# Substitutions in a nanobody against an ABM domain-containing protein

The target is an ABM domain-containing protein from Spirochaetota, possibly one domain of it: MYVIIVDIIVKDGFEDRYRDAVMIHARTCLSLEESCLRFDVLQAPGDARRFTLCEAYPDEATFMNVHRKTAHFERYLETTTAWVQSKDARTFTRLYPED

The starting nanobody, numbered sequentially along its chain: QVQLVESGGGLVQAGGSLRLSCAASGLTSSDYMAGWFRQAPGKEREFVAAIYFSGRTSYADSVKGRFTISRDNSKNTQYLQMNSLKPEDTAVYYCAAYPFDSGGGGRWRLYWGQGTQVTVSS

Predicted starting complex, target first:
Amino acid sequence: MYVIIVDIIVKDGFEDRYRDAVMIHARTCLSLEESCLRFDVLQAPGDARRFTLCEAYPDEATFMNVHRKTAHFERYLETTTAWVQSKDARTFTRLYPED
Amino acid sequence: QVQLVESGGGLVQAGGSLRLSCAASGLTSSDYMAGWFRQAPGKEREFVAAIYFSGRTSYADSVKGRFTISRDNSKNTQYLQMNSLKPEDTAVYYCAAYPFDSGGGGRWRLYWGQGTQVTVSS
Repeated sequence: MYVIIVDIIVKDGFEDRYRDAVMIHARTCLSLEESCLRFDVLQAPGDARRFTLCEAYPDEATFMNVHRKTAHFERYLETTTAWVQSKDARTFTRLYPED
Repeated sequence: QVQLVESGGGLVQAGGSLRLSCAASGLTSSDYMAGWFRQAPGKEREFVAAIYFSGRTSYADSVKGRFTISRDNSKNTQYLQMNSLKPEDTAVYYCAAYPFDSGGGGRWRLYWGQGTQVTVSS
């Protein structure tokens, strides 16, 4: 299982707009991508500008060649890029729970 | 590591044109989202333009119809053609990239250049 953790900080004043957009994006991924196995949207307590996404896919190739090339991923980028201050992603092999 | 280097900034009279370039190095693929942002003195950095993996583009309303973003993947270089420049376009312009692969390290981020000054005189 391939897991991606994305840390995002949005510009001040765009917290609600980003929350709404990323929640639609998460629902869209889970609905349209058979291979999107997990998509958690997390917001830091005490800092409404800070979000963390936890996503899971069968493998790196599926993430790179299917998820990142979907029209809805590009639409999400189109909607949110102007609001993002920083974005930092790390990738993992999930050791537990087992597949 | 990923580095972005802007060039082509300078002083130009209102109504003039400039073309900004941004050379990328350290990318393991030419397959990345490219963008430009700008920051005027005393203001927050604002979005200018982006070109996505599909080749689709988006622009801030303030520059739409005057600015054109493009890229040459064979050179890992993106461009911003700025026409009909106005004094309000005066800012430091930053290129940005968000690669679509891990770059071999299991980590990637939104990368930024160091900025190039554009000054539009009336």

All structures and outcomes here are computed predictions, not assay measurements.

1. R109K and L110W alter the binder's CDR3 loop, where R109 rests on target D88 and L110 shares a backbone hydrogen bond with target K87. The predicted hold on the target is looser, so the starting design remains the reference, the best design so far. Neither new residue keeps a steady contact, suggesting that this end of the loop fits the target's strand less well.

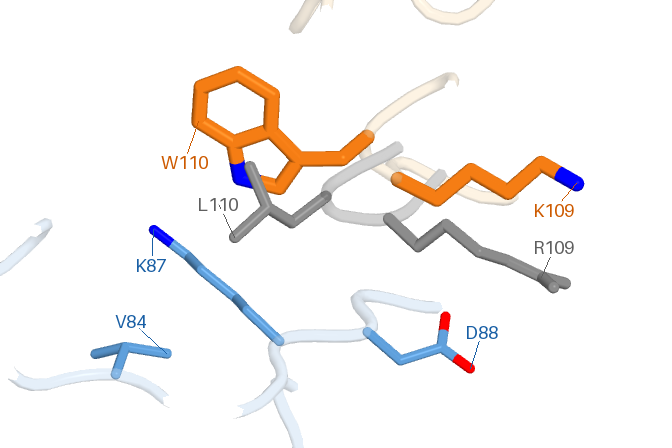
L110W and R109K beside target V84, K87 and D88, with old side chains gray, new ones orange and target residues blue. Each close-up shows one of several predicted models, with close polar atoms joined by dashes; some don't hold up in repeat predictions, and the text doesn't count them.

2. F53R replaces a CDR2 residue touching target K69 and E74, D101F one grazing target M64, and W108I a ring against target F63, M64, R68 and A89. Swapped into the reference, they barely alter predicted binding and are dropped. R53 sits near the like charge of target K69, while I108 keeps the backbone bond to target A89. New contacts between binder Y98 and target R68 may offset losses elsewhere.

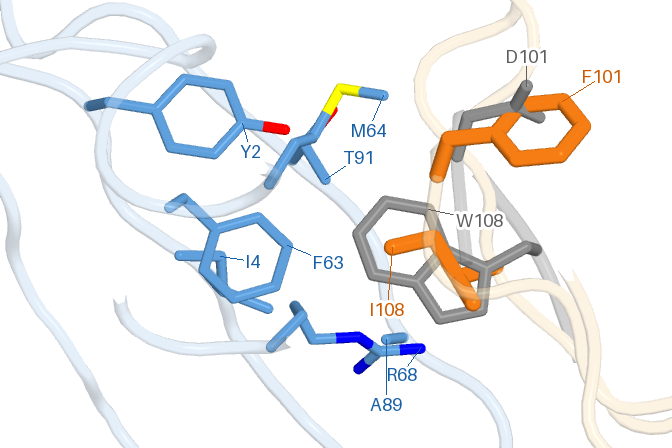
W108I and D101F near target F63, M64, R68 and A89.

3. D101H changes the residue grazing target M64, and G106D a glycine whose backbone bonds to target T91. The modelled complex stays about as stable, and the reference stands. H101 rests against target M64 and D106 keeps both bonds, which evidently do not require glycine.

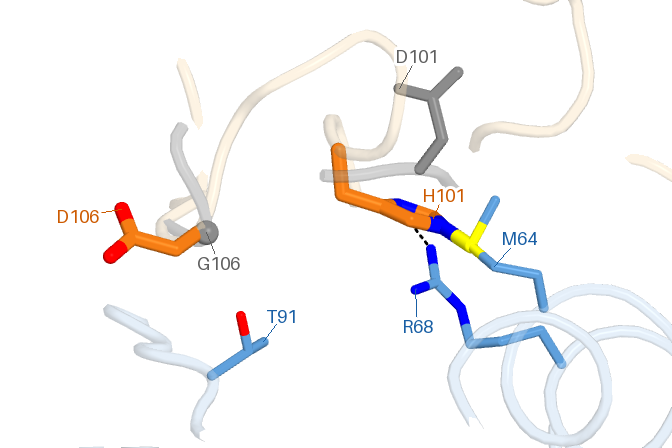
G106D and D101H near target M64, R68 and T91.

4. S102G removes a hydroxyl bonded to target E60, and R107V an arginine that forms a salt bridge with target D88 and lies against R90. The pair is predicted to be detrimental to binding and is dropped. G102 has no steady partner and V107 only brushes target A89; either loss could be responsible.

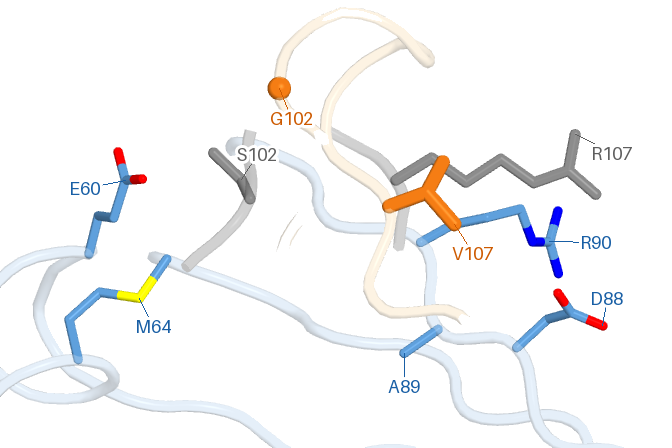
R107V and S102G near target E60, D88, A89 and R90.

5. S30N changes a CDR1 residue with no steady contact, and R107S shortens the arginine touching target D88 and R90. With both in place, the binder is predicted to outbind the reference and replaces it. N30 remains without a partner, and S107 still meets target R90 but loses the salt bridge. These contacts do not explain the gain.

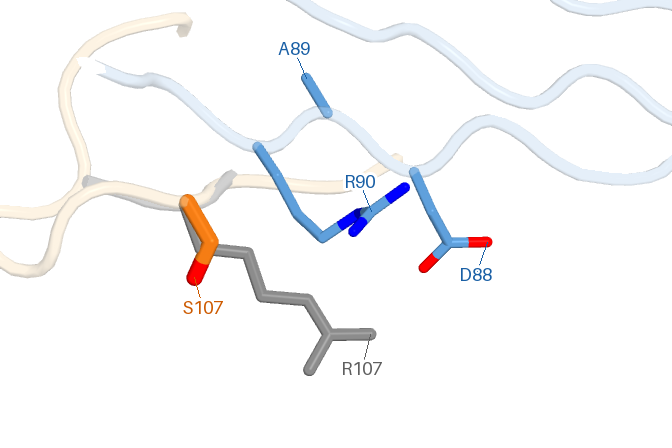
R107S beside target D88, A89 and R90.

6. F53G, F100I and L110P replace, respectively, a residue backbone-bonded to target E74, a ring against target R68 and F73, and the backbone partner of target K87. The predicted hold is far looser, and all three are discarded. No reliable pose emerges. Proline lacks the amide hydrogen used in strand pairing, a plausible cause, although two aromatic rings also disappear.

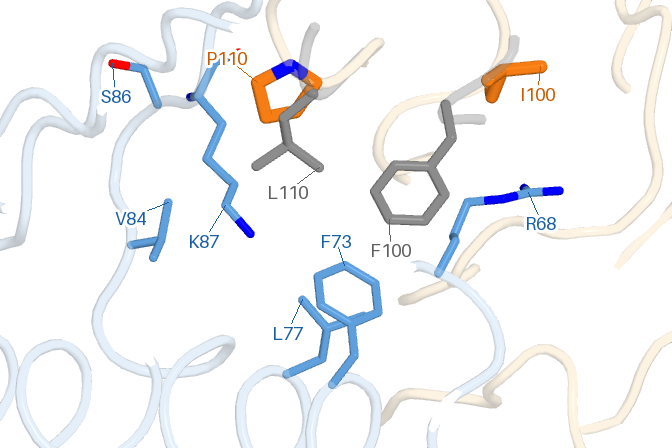
F100I and L110P laid onto the reference pose, near target R68, F73 and K87.

7. R109S removes an arginine salt-bridged to target D88, and L110I reshapes the leucine bonded to target K87. Together they leave predicted binding about the same and are not kept. S109 barely reaches the target, and I110 trades its backbone bond for contact with target T81. Binder F37 and E44 take over from R45 and F47 as framework contacts, perhaps compensating.

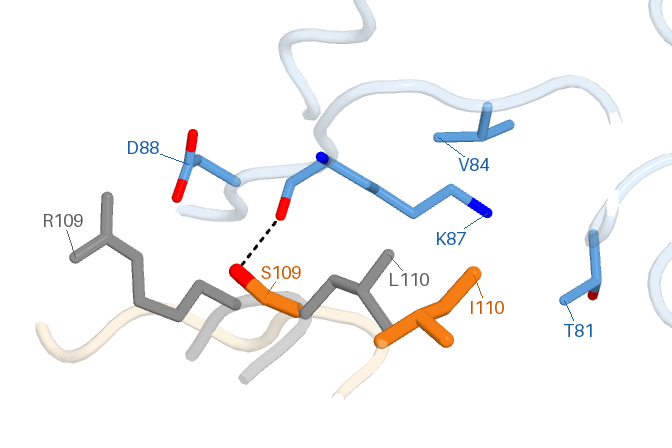
L110I and R109S near target T81, V84, K87 and D88.

8. D31E lengthens an acid paired with target R68, while F53Y and L110N alter residues backbone-bonded to target E74 and K87, respectively. The modelled complex weakens, so the reference stands. In a shifted pose, E31 keeps the salt bridge, Y53 bonds to target R68, and N110 adds a bond to target K87. The extra polar bonds may not repay the cost of shedding water.

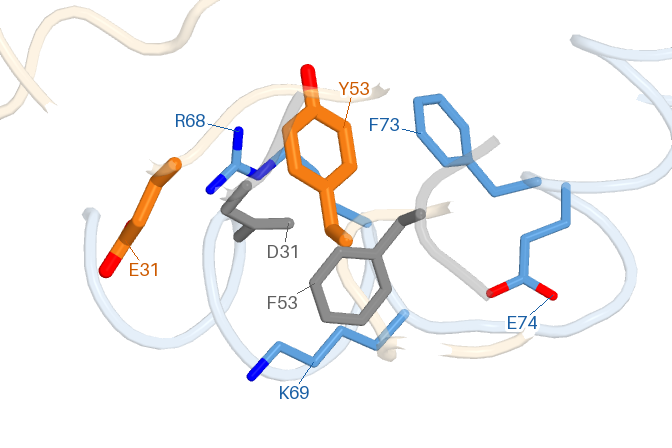
F53Y and D31E near target R68, K69, F73 and E74.

9. S107R restores arginine at a position touching target R90, and R109S removes the one salt-bridged to target D88. The exchange is predicted to be neutral for binding and is not kept. R107 still meets target R90, and S109 hydrogen-bonds to target D88, which may partly replace the charge pair.

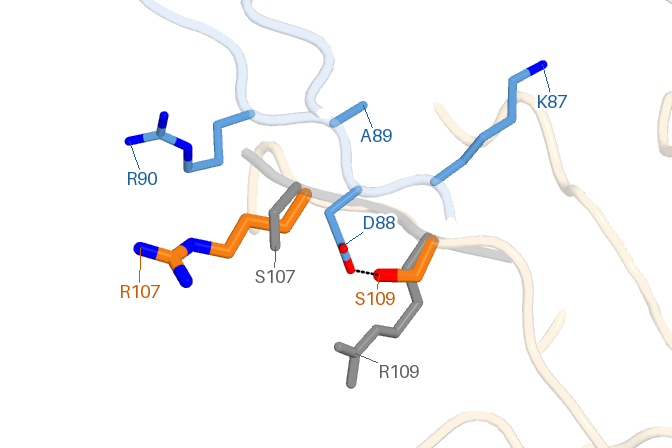
R109S and S107R along target K87, D88, A89 and R90.

10. G106M enlarges the glycine bonded to target T91, and S107Y the serine against target R90. This binder is predicted to fall far short of the reference and is discarded. M106 keeps just one of the two bonds, while Y107 stays against target R90. Two bulky neighbors may strain the loop where it follows the target's strand.

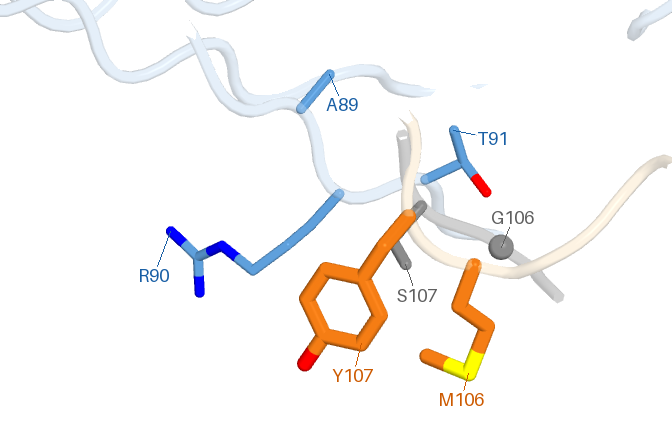
G106M and S107Y beside target A89, R90 and T91.

11. S54K replaces a serine hydrogen-bonded to target E74, and R109E reverses the charge paired with target D88. The predicted hold is much looser, and neither is kept. K54 lies against target K69 and E74, bonding to the backbone of K69, while E109 touches target D88 without a salt bridge. Each now neighbors a like charge, so repulsion is a likely cause.

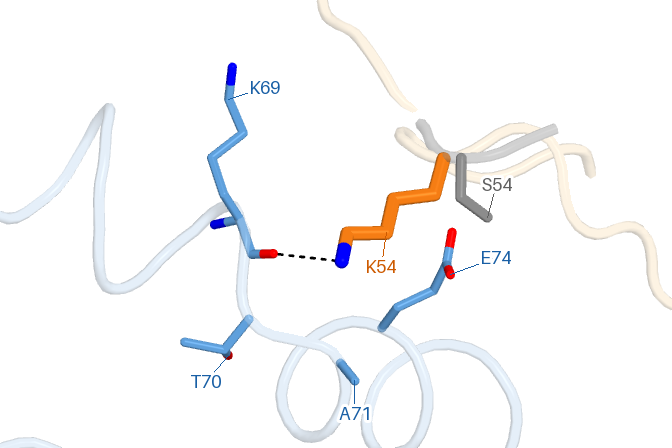
S54K near target K69, T70, A71 and E74.

12. S54A removes the hydroxyl bonded to target E74, and R56W an arginine paired with target E78 but close to the positive target R75. Swapped in, they boost predicted binding, and this design becomes the reference. A54 rests on target K69 and W56 on target E74. The pose shifts, bringing binder F37 onto target T81 and A82 and binder E44 onto target F14. Nonpolar packing in CDR2 may help, though neither substitution is tested alone.

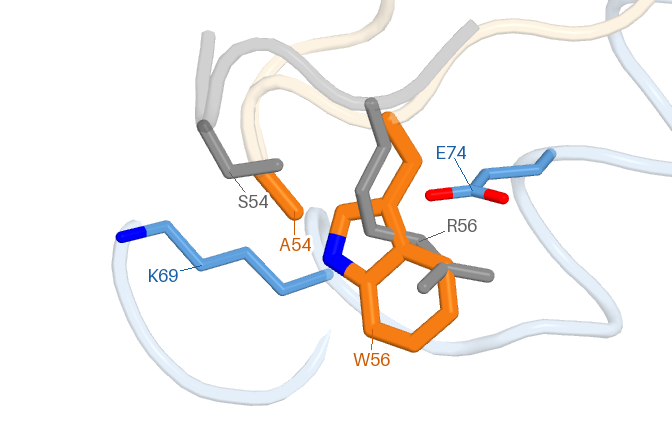
R56W and S54A near target K69 and E74, with the old binder laid onto the new pose.

13. W56R replaces the ring on target E74, and S107R a serine grazing target D88, A89 and R90. Owing to the pair, the modelled complex weakens greatly, and the reference stands. R56 still touches target E74 and R107 gains a salt bridge to target D88, but the framework returns to its earlier contacts. That shift may cost more than the bridge supplies.

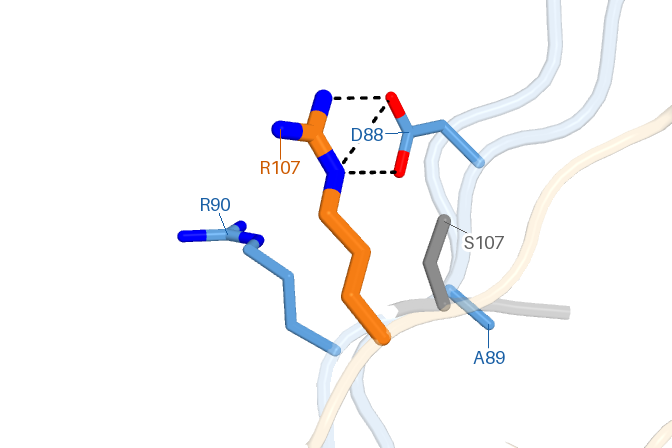
S107R beside target D88, A89 and R90.

14. Y98E replaces a ring against target K87, and L110Y a leucine now nestled among target T81, V84 and K87. The pair is predicted to be highly detrimental to binding and is discarded. The binder cannot be placed reliably. An acid may be a poor stand-in for a ring packed against lysine, and tyrosine may be too large for leucine's space.

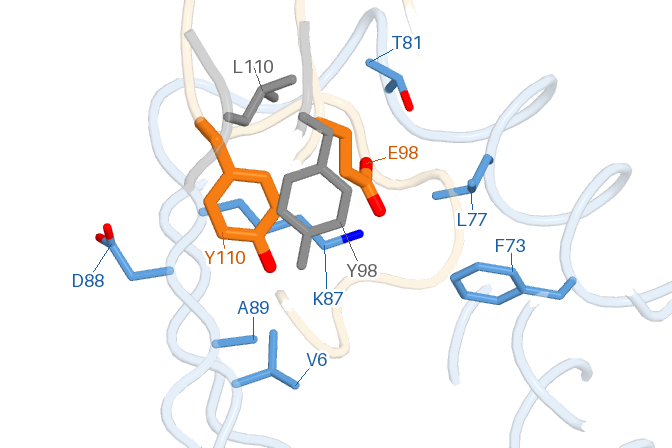
L110Y and Y98E laid onto the reference pose, near target L77, T81 and K87.

15. Y52K replaces a ring on target E74 and L77, S58A a serine grazing target E78, and W108Y a residue touching target M64 and backbone-bonded to A89. The binder is predicted to underperform the reference by far and is dropped. K52 forms salt bridges with target E74 and E78 but leaves L77, A58 changes little, and Y108 moves from target M64 toward F63. The new charge pairs apparently cannot replace the original hydrophobic packing.

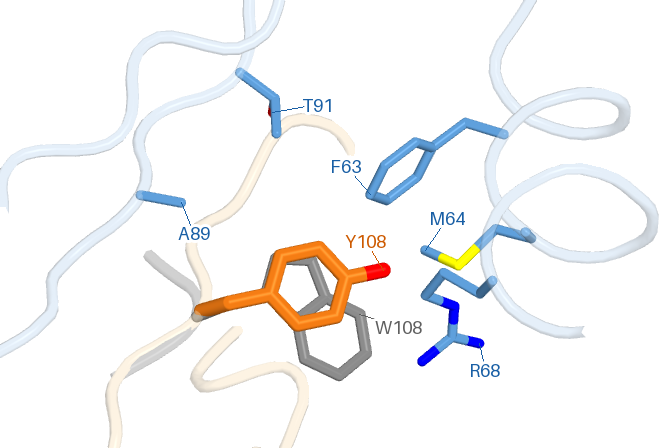
W108Y among target F63, M64, R68 and A89.

16. A54S adds a hydroxyl to the alanine on target K69, and W108L shrinks the residue on target M64. The predicted hold is far looser, and neither is kept. S54 bonds to target E74, while L108 meets target F63 and retains its backbone bond. Lost packing, including that of binder L110 on target K87, may be responsible. Isoleucine at 108 is tolerated in design 2, so losing tryptophan need not be the whole explanation.

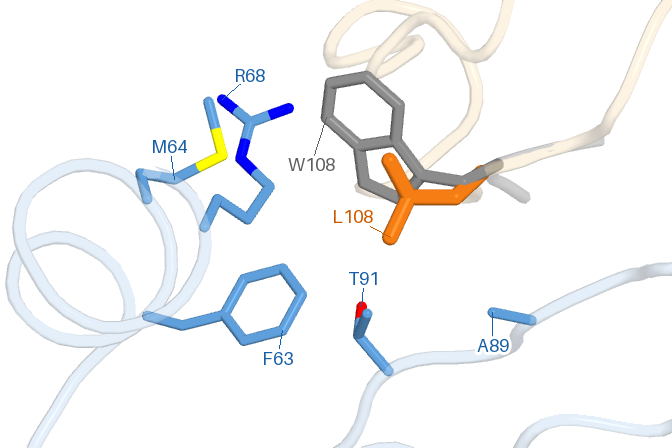
W108L among target F63, M64, R68 and A89.

17. S58A and S107A trim serines that only brush the target, the first at E78 and the second at D88, A89 and R90. They leave predicted binding essentially unaltered, and the reference stands. Both alanines make similarly faint contacts, suggesting that neither hydroxyl contributes much here.

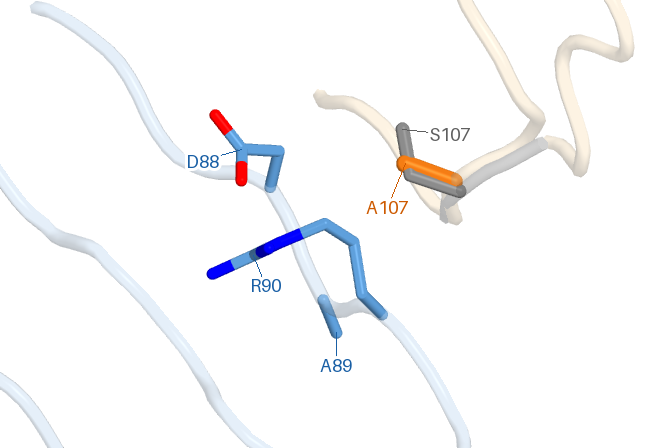
S107A beside target D88, A89 and R90.

18. W56R replaces the ring on target E74, P99A a CDR3 proline with no steady contact, and S107R the serine grazing target D88, A89 and R90. The modelled complex strengthens, and this design becomes the reference. R56 forms a salt bridge with target E74 and bonds to the backbone of target K69, while R107 rests on target D88. Only P99A separates this design from design 13, so it accounts for the difference between them. A99 has no steady contact either, and probably acts through the shape or flexibility of the loop.

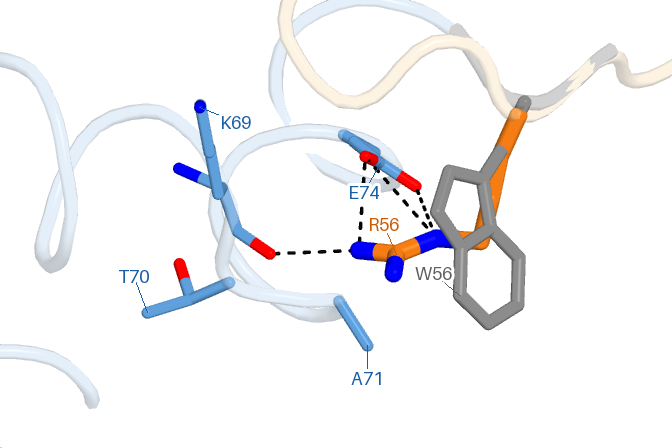
W56R near target K69, T70, A71 and E74.

19. F53L replaces a ring against target R68 and F73, and R109T the arginine paired with target D88. They are predicted to be detrimental to binding and are dropped. L53 touches target R68 and K69 but not F73, and T109 offers target D88 only a hydrogen bond. Lost aromatic packing, the missing salt bridge or binder R45's lost bonds to the target backbone could each contribute.

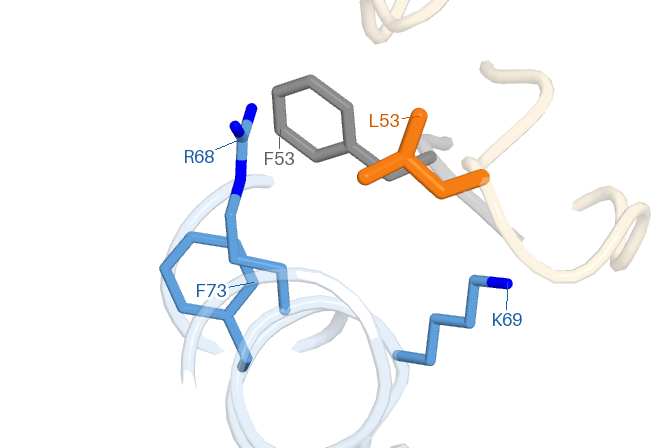
F53L near target R68, K69 and F73.

The best design overall is design 18, which has a confidently modelled interface and is predicted to bind far better than the start. Its net substitutions are S30N, S54A and P99A: QVQLVESGGGLVQAGGSLRLSCAASGLTSNDYMAGWFRQAPGKEREFVAAIYFAGRTSYADSVKGRFTISRDNSKNTQYLQMNSLKPEDTAVYYCAAYAFDSGGGGRWRLYWGQGTQVTVSS

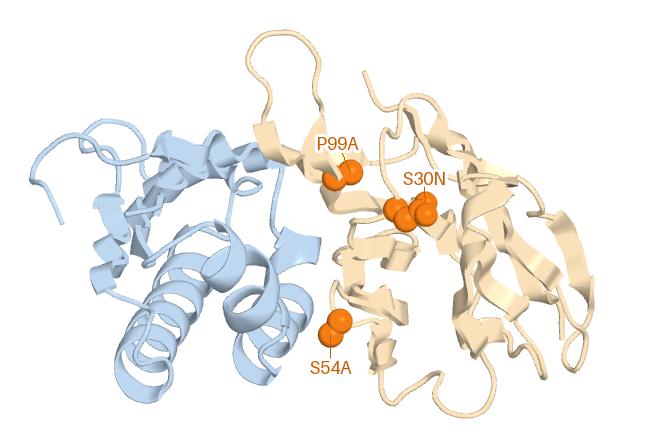
The final complex, with the target pale blue, the binder pale orange and side chains that differ from the start as orange spheres.

The predictions favor a binder whose CDR3 pairs with the target's strand, through backbone bonds from binder 108 to target A89 and from binder 110 to target K87. Tryptophan at 108 covers target M64, and a medium aliphatic residue at 110 fits against target T81. Binder Y98 lies on target K87, and R109 pairs with target D88, although serine is tolerated at 109.

Along the target's helices, they favor aromatic rings at binder 52 and 53, against target L77 and F73, and a small alanine at 54. Binder D31, E44 and R56 supply opposite charges to target R68, R17 and E74, while framework F37 covers target T81 and A82. With arginines at binder 56 and 107, alanine is strongly favored over proline at 99.

The binder features to avoid, all inferred from combined substitutions, are proline, large rings or asparagine at 110, bulk at both 106 and 107, like charges beside target K69 or D88, and charged residues in place of the rings at 52 and 98.